# Design review: a minibinder for an alphaproteobacterial DUF1398 protein

The target was a DUF1398 domain-containing protein from Alphaproteobacteria.

Target sequence: MNEDFRLTAQNCMQAAHSGALSFPEIVGTLMQAGFEGYTVDFRCGEVTYYHSSGAIARFADALGEGKVAENFGVEEIRAAIAEAQALLPGYTYAGFCQKVRSAGCAAYHVSIVGRRAVYFGKTGECHVEYFPQQG

Starting minibinder and initial template: SPLEALRRGTEEAKDLKTLIAVLKAAGRVQARYANAGLSFAESLNKVLVKIRLKYNTIVNYGGGTEAEKAEFEALFKRIKAETMEDIRRASQ

Computed backbone of the complex, before any changes:
């Protein structure tokens, strides 16, 4: 595992947190660097990035940490995703995390290989959001 | 080409002052080529992504004064928004 892998993941995480880069731009960067995906865990406040080489980069993610609702609200999760994808004025990654936690999302996994994000609740319920079909 | 010059400048930047100069040049390219079409606007946006990632690297290694960081953030936000507007317009 080289330092460039971990540095790339850290830079992408920071760009997502600051709102400097959009979700498609983050995914595109990670894909070009050989990443398979990443997982955000809201209960432990961590983000884990998985590289196709088998290398793993893990970071503390204070923006993700917070109380997770007991019930899994698919419609609220979909609404948060739509807001993020449309890049509506006032959108922040911290706000997105707060909305999905409040809707019962305990963690989500972005699969670059599978071109989808999977949102998981404490109940074992999940919601799969496929990447948009864009050019 | 203007895009290749920006890419090279981004790769070569060793401090935040230099990267700000590259970002300012990217703003001039955006303004001059605002109506050049979707392919150009998307390519410029990819350069902006590289500029942002370079910024994060420089700052993570302790580079940049608070004033330089503030200048970069304001400039990046503006030029990024204008480039995304170019993409949106060219997509219609």
């Amino acid at each position: 595992m080289n330092e460039d892998f971990r540095l790339t993941a850290q830079n992408c995480m920071q760009a997502a947190h600051s709102g400097a880069l959009s979700f498609p731009e983050i995914v595109g960067t990670l894909m070009q660097a050989g990443f398979e995906g990443y997982t955000v865990d809201f209960r432990c406040g961590e983000v884990t990035y998985y590289h196709s080489s088998g290398a793993i980069a893990r970071f503390a993610d204070a923006l993700g940490e917070g109380k997770v609702a007991e019930n899994f609200g698919v419609e609220e999760i979909r609404a948060a995703i739509a807001e993020a994808q449309a890049l509506l004025p006032g959108y922040t990654y911290a706000g997105f995390c707060q909305k999905v936690r409040s809707a019962g999302c305990a963690a989500y996994h972005v699969s670059i290989v599978g071109r989808r994000a999977v949102y998981f609740g404490k109940t074992g319920e999940c919601h799969v959001e496929y990447f948009p079909q864009q050019g | 080409s203007p895009l290749e010059a920006l890419r090279r400048g981004t790769e070569e930047a060793k401090d935040l002052k230099t990267l700000i100069a590259v970002l300012k040049a990217a703003g001039r390219v955006q303004a001059r080529y605002a109506n050049a079409g979707l392919s150009f606007a998307e390519s410029l946006n990819k350069v902006l992504v590289k500029i942002r990632l370079k910024y994060n690297t420089i700052v993570n290694y302790g580079g940049g004064t608070e004033a330089e960081k503030a200048e970069f953030e304001a400039l990046f936000k503006r030029i990024k928004a204008e480039t995304m507007e170019d993409i949106r317009r060219a997509s219609q």

All structures, and all gains or losses in binding, were computed rather than measured.

## 1. S43A/N56L

S43A/N56L, in binder helix 3, was expected to reduce affinity. S43 had no consistent target contact, whereas N56 rested against target N11 and hydrogen-bonded to its backbone. Leucine cannot make that bond, but the candidate's placement was uncertain and neither substitution could be blamed alone. The starting design remained the template.

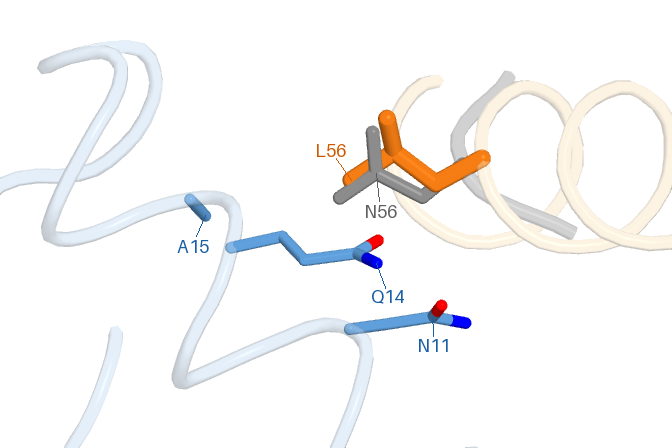
N56L is shown near target N11, Q14 and A15, with the old side chain gray, the new one orange and target residues blue. These views use one predicted model apiece and draw its polar contacts as dashes; a bond that most other predictions lack is treated as absent in the text.

## 2. L53Y/F76R

The L53Y/F76R candidate was predicted to bind much more weakly and was dropped. L53 in helix 3 had lain against target N11, and F76 in helix 4 against target A20. No reliable complex emerged; tyrosine may have been too bulky, or arginine too polar beside the target's alanine.

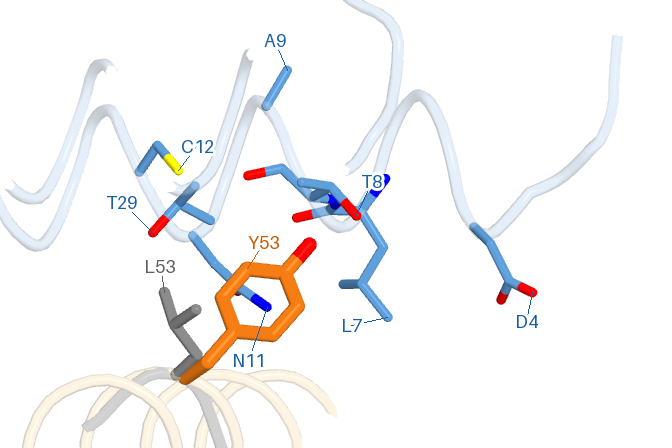
L53Y is overlaid on the template's pose near target N11, C12 and T29.

## 3. N60D/F76V

N60D/F76V was computed to be strongly unfavorable, so the template stood. N60 had hydrogen-bonded to target N11 and Q14. Aspartate lacks the amide's donor group, and valine might fall short of target A20, although the binding geometry was too uncertain to confirm either effect.

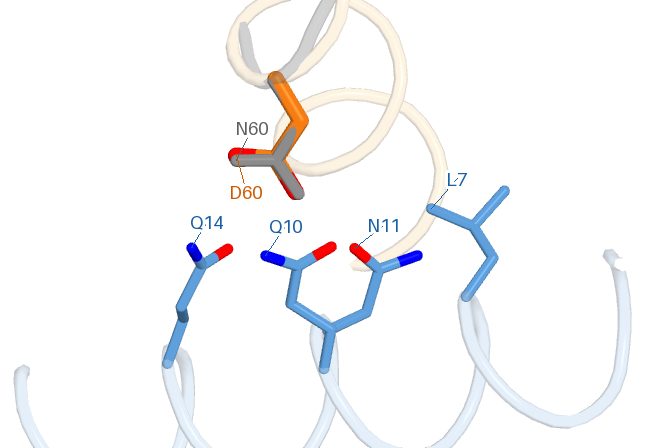
N60D is superimposed on the template's pose beside target Q10, N11 and Q14.

## 4. V49N/T57F

With V49N/T57F, the modelled interaction got much weaker, and the pair was discarded. V49 in helix 3 had nestled against target L21 and E25, while T57 hydrogen-bonded to target N11. The candidate could not be placed dependably, perhaps because a polar amide suited the target's leucine poorly or because phenylalanine lacks threonine's hydroxyl.

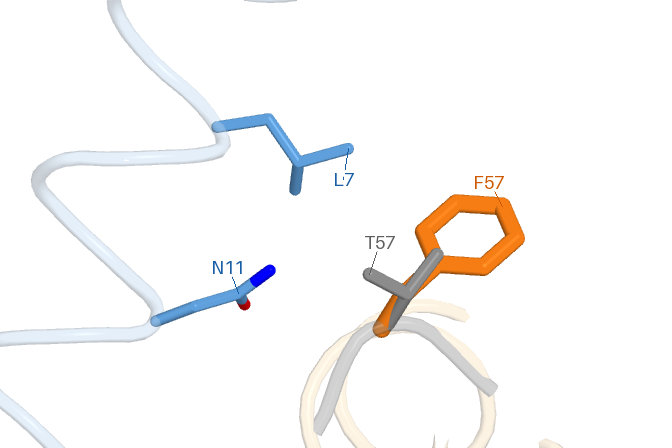
T57F is laid over the template's pose next to target L7 and N11.

## 5. R52Q/K80V

R52Q/K80V was expected to reduce affinity sharply and was not kept. R52 in helix 3 had leaned on target loop residues A20 and L21, and K80 in helix 4 formed a salt bridge with target E25. The new contacts were unresolved, but valine cannot pair with glutamate, and the shorter glutamine may have covered less of the loop.

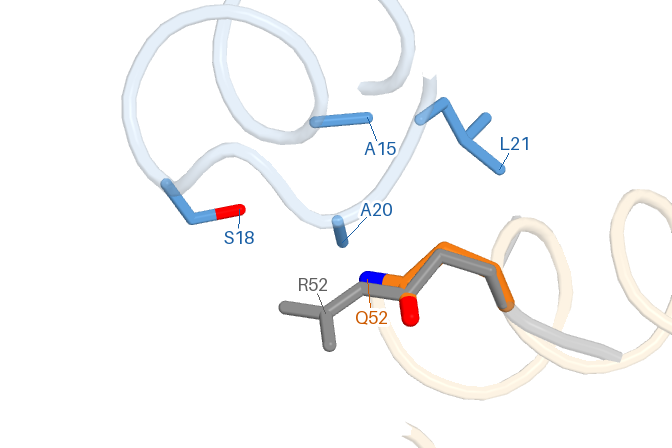
R52Q is overlaid on the template's pose near target A15, S18, A20 and L21.

## 6. T57F/F76V

Far weaker binding was predicted for T57F/F76V, leaving the template unchanged. The pair removed both the hydroxyl that bonded to target N11 and the ring that met target A20, and no clear binding mode remained. Each substitution had appeared in an earlier unfavorable pair, but neither was tested alone.

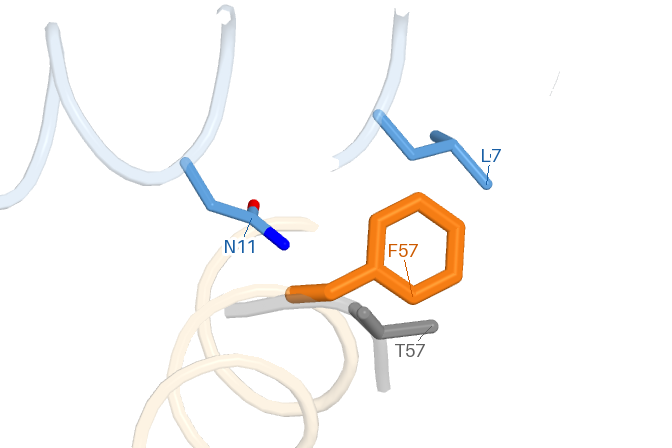
T57F is shown beside target L7 and N11.

## 7. L53Y/T57I

L53Y/T57I made the modelled interaction much weaker and was set aside. Both original residues, a helical turn apart, had engaged target N11. Isoleucine keeps threonine's branching without its hydrogen-bonding group, and tyrosine needs more room than leucine. Either could explain why the candidate found no definite position.

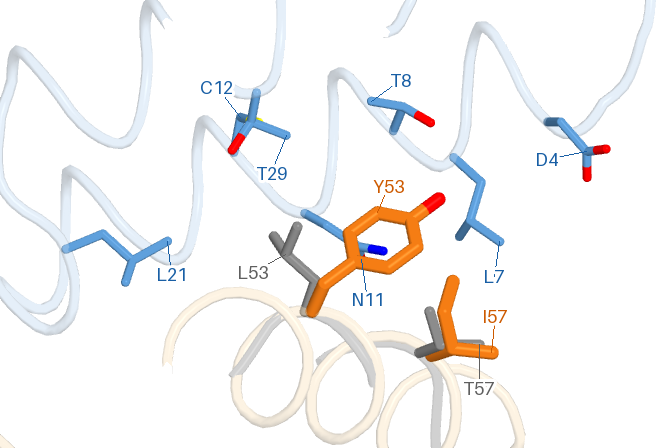
L53Y/T57I is superimposed on the template's pose near target L7, N11, C12 and T29.

## 8. L53F/K80T

The L53F/K80T pair was computed to be highly unfavorable and was rejected. A rigid ring replaced the leucine beside target N11, while threonine removed the charge that paired with target E25. Crowding and a lost salt bridge were both plausible causes, with no trustworthy complex to distinguish them.

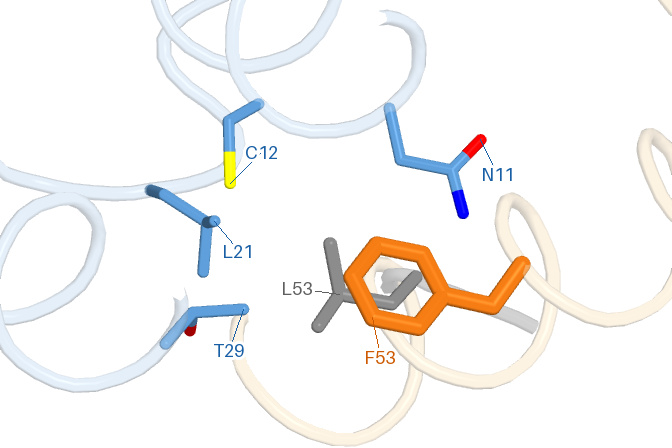
L53F appears among target N11, C12, L21 and T29.

## 9. Q30R/A34I

Q30R/A34I was expected to enhance affinity and became the template. Neither binder position 30, in helix 2, nor position 34, in a loop, made lasting contact with the target before or after. The contacts therefore did not explain the gain, although an effect on the binder's own fold was possible.

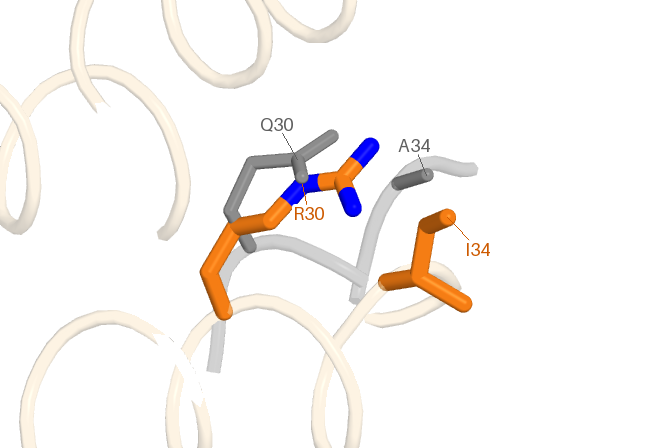
Q30R/A34I is shown with no target residue near enough to draw.

## 10. V49L/N56K

Adding V49L/N56K was predicted to make the binder attach far more weakly, and neither substitution was retained. V49 had fitted against target L21 and E25, and N56 had bonded to the backbone of target N11. Both replacements are longer and may have crowded the interface, with lysine also adding charge, but their contacts could not be established.

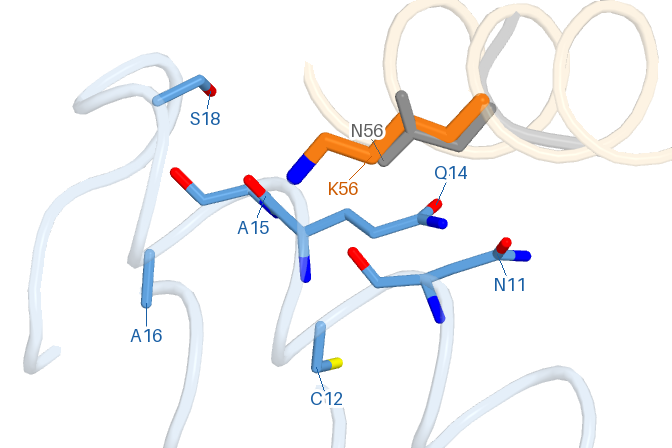
N56K is overlaid on the template's pose near target N11, Q14, A15 and S18.

## 11. Y61K

With Y61K alone, the modelled interaction got stronger, and the substitution joined Q30R/A34I in the template. Neither tyrosine nor lysine at this helix 3 position touched the target consistently. Lysine may have suited a solvent-facing site, but the contacts offered no explanation.

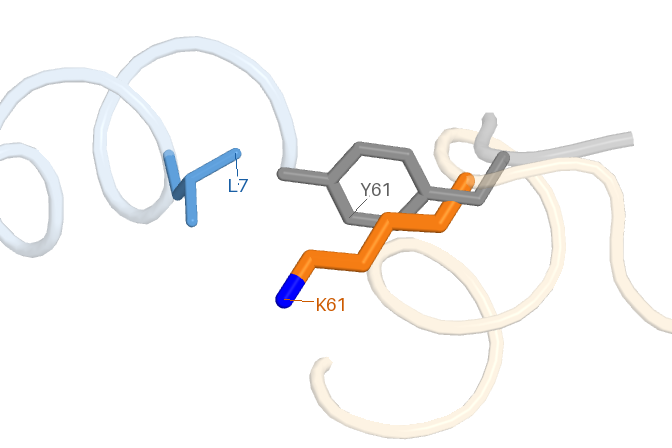
Y61K is shown with target L7.

## 12. K61L/K80Y

K61L/K80Y was expected to reduce affinity greatly, so the template kept both lysines. K61 had no regular partner on the target, while K80 paired with target E25. The candidate's orientation was unclear. Losing the salt bridge was a likely cost, though replacing the newly gained K61 could also have mattered.

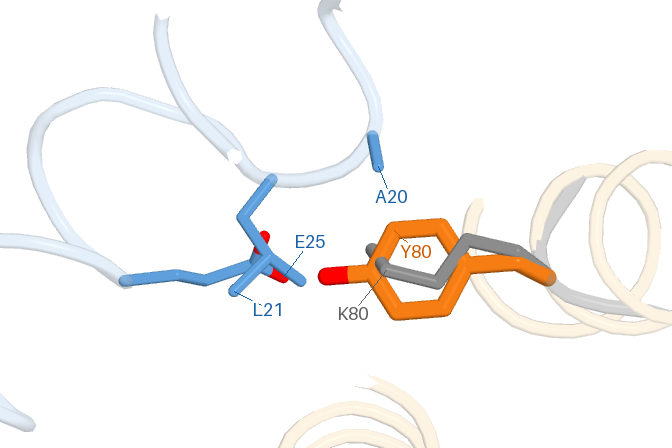
K80Y is laid over the template's pose beside target A20, L21 and E25.

## 13. N45D/L53R

N45D/L53R was computed to be very unfavorable and went no further. N45 in helix 3 had hydrogen-bonded to target E25, which aspartate would probably repel. In this template, L53 sat among target N11, C12, L21 and T29, and its backbone hydrogen-bonded to that N11. A long, charged arginine seemed ill suited to this partly nonpolar site, though no credible complex was available to check.

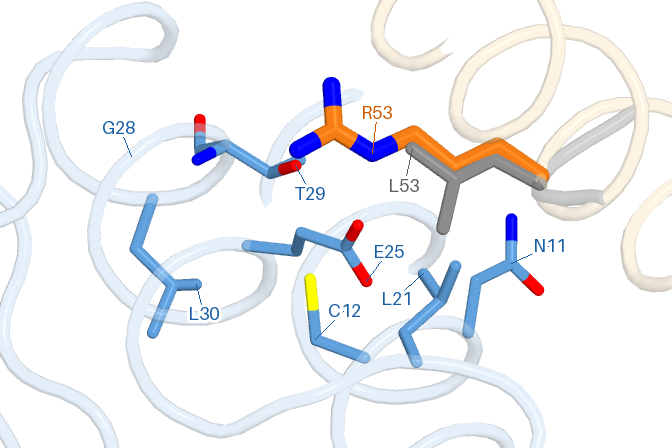
L53R is superimposed on the template's pose near target N11, C12, L21 and T29.

## 14. R52K/N60H

The R52K/N60H candidate was predicted to bind much more weakly, and the template stayed as it was. R52 had covered target A20 and L21, and N60 in this template bonded to target Q14. Lysine preserves the charge but loses arginine's flat end, while histidine repositions the hydrogen-bonding atoms. Shape may thus have mattered, although the new contacts were undetermined.

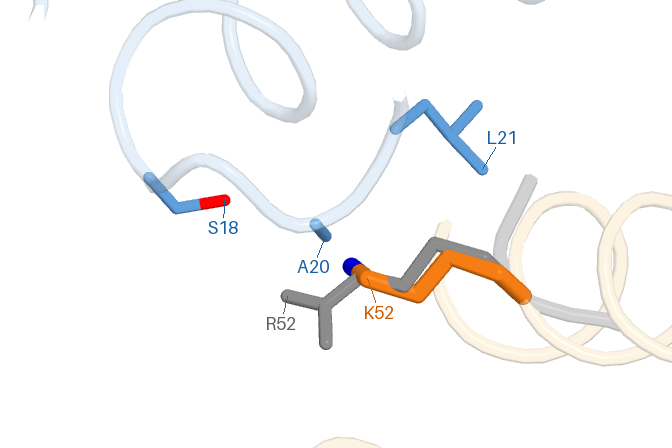
R52K appears next to target S18, A20 and L21.

## 15. F76L/M84E

For F76L/M84E, both in helix 4, the modelled interaction became far weaker, and the pair was dropped. F76 had only grazed target A20 and L21, as had M84 target E25. Such light contacts did not readily explain the loss of a well-defined complex. Repulsion between the glutamates or disturbed packing within the binder might have contributed.

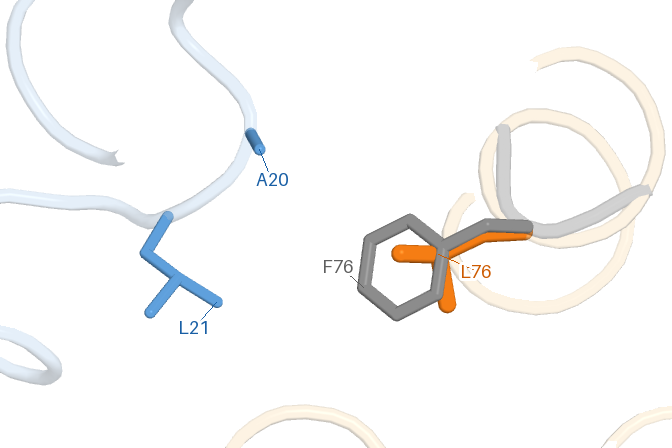
F76L is overlaid on the template's pose near target A20 and L21.

## 16. R52Q/K80Y

A large reduction in affinity was expected from R52Q/K80Y, which was not carried forward. As in candidate 5, the arginine against target A20 and L21 was replaced together with the lysine paired to target E25, and the placement became doubtful. Tyrosine, like valine, lacks a positive charge, so the two candidates may have shared a cause.

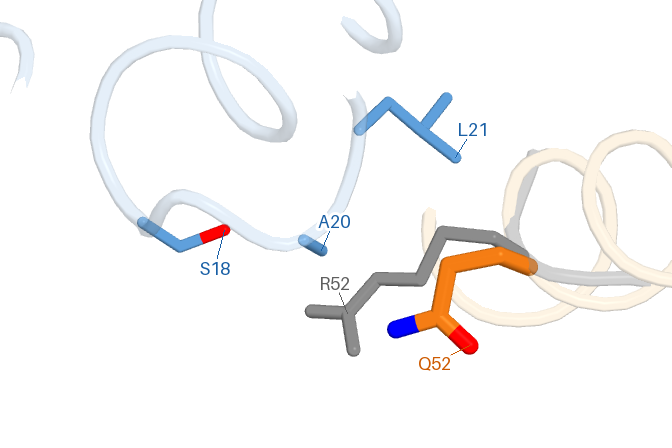
R52Q is laid over the template's pose beside target S18, A20 and L21.

## 17. R52F/N56L

The R52F/N56L candidate was predicted to bind much more tightly and became the template. F52 kept the contacts with target A20 and L21 and added target A15. L56 stayed against target N11 and also reached that A15. Better nonpolar packing apparently outweighed the loss of the hydrogen bonds to target N11 from N56 and from the L53 backbone. Because N56L had been unfavorable alongside S43A, its value may depend on context, and R52F was never tested alone.

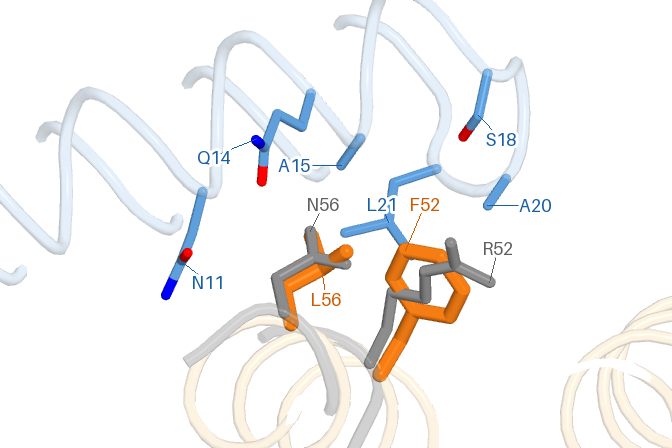
R52F/N56L is shown with target N11, A15, A20 and L21.

## The final design and what the predictions favored

Candidate 17 was the best overall. It carried Q30R/A34I/R52F/N56L/Y61K and was predicted to bind far more tightly than the starting design, through a confidently modelled interface.

Final sequence: SPLEALRRGTEEAKDLKTLIAVLKAAGRVRARYINAGLSFAESLNKVLVKIFLKYLTIVNKGGGTEAEKAEFEALFKRIKAETMEDIRRASQ

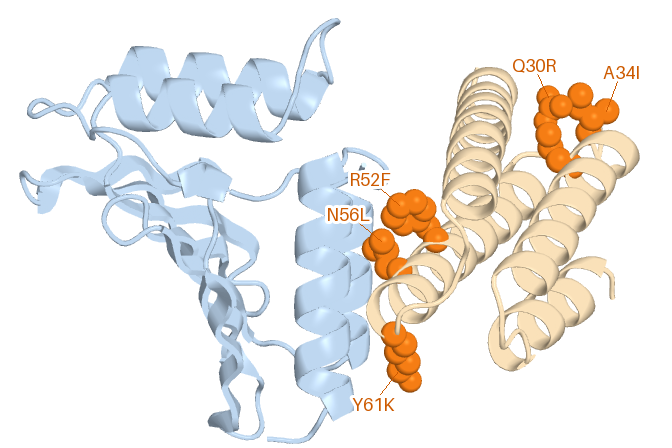
The whole final complex is shown with the target pale blue, the binder pale orange and the side chains changed from the start as orange spheres.

The predictions favored a nonpolar center on binder helix 3. This meant a compact V49 against target L21 and E25, an aromatic F52 over target A15, A20 and L21, and leucines at 53 and 56. Both leucines met target N11, with L53 extending to target L21 and T29, and L56 to target A15.

They also favored polar partners on either side. The T57 hydroxyl bonded to target N11 while the residue rested on target L7, and the N60 amide bonded to target N11 and Q14. At the other end, target E25 took a hydrogen bond from neutral N45 and a salt bridge from positive K80. Binder R30/I34 and K61 brought predicted gains without steady contacts.

The changes to avoid were inferred only from paired substitutions, so each remained tentative. The predictions went against aromatic or positively charged residues at binder position 53, nonpolar ones at 57, acidic ones near target E25, and every tested replacement of binder V49, N60, F76 or K80.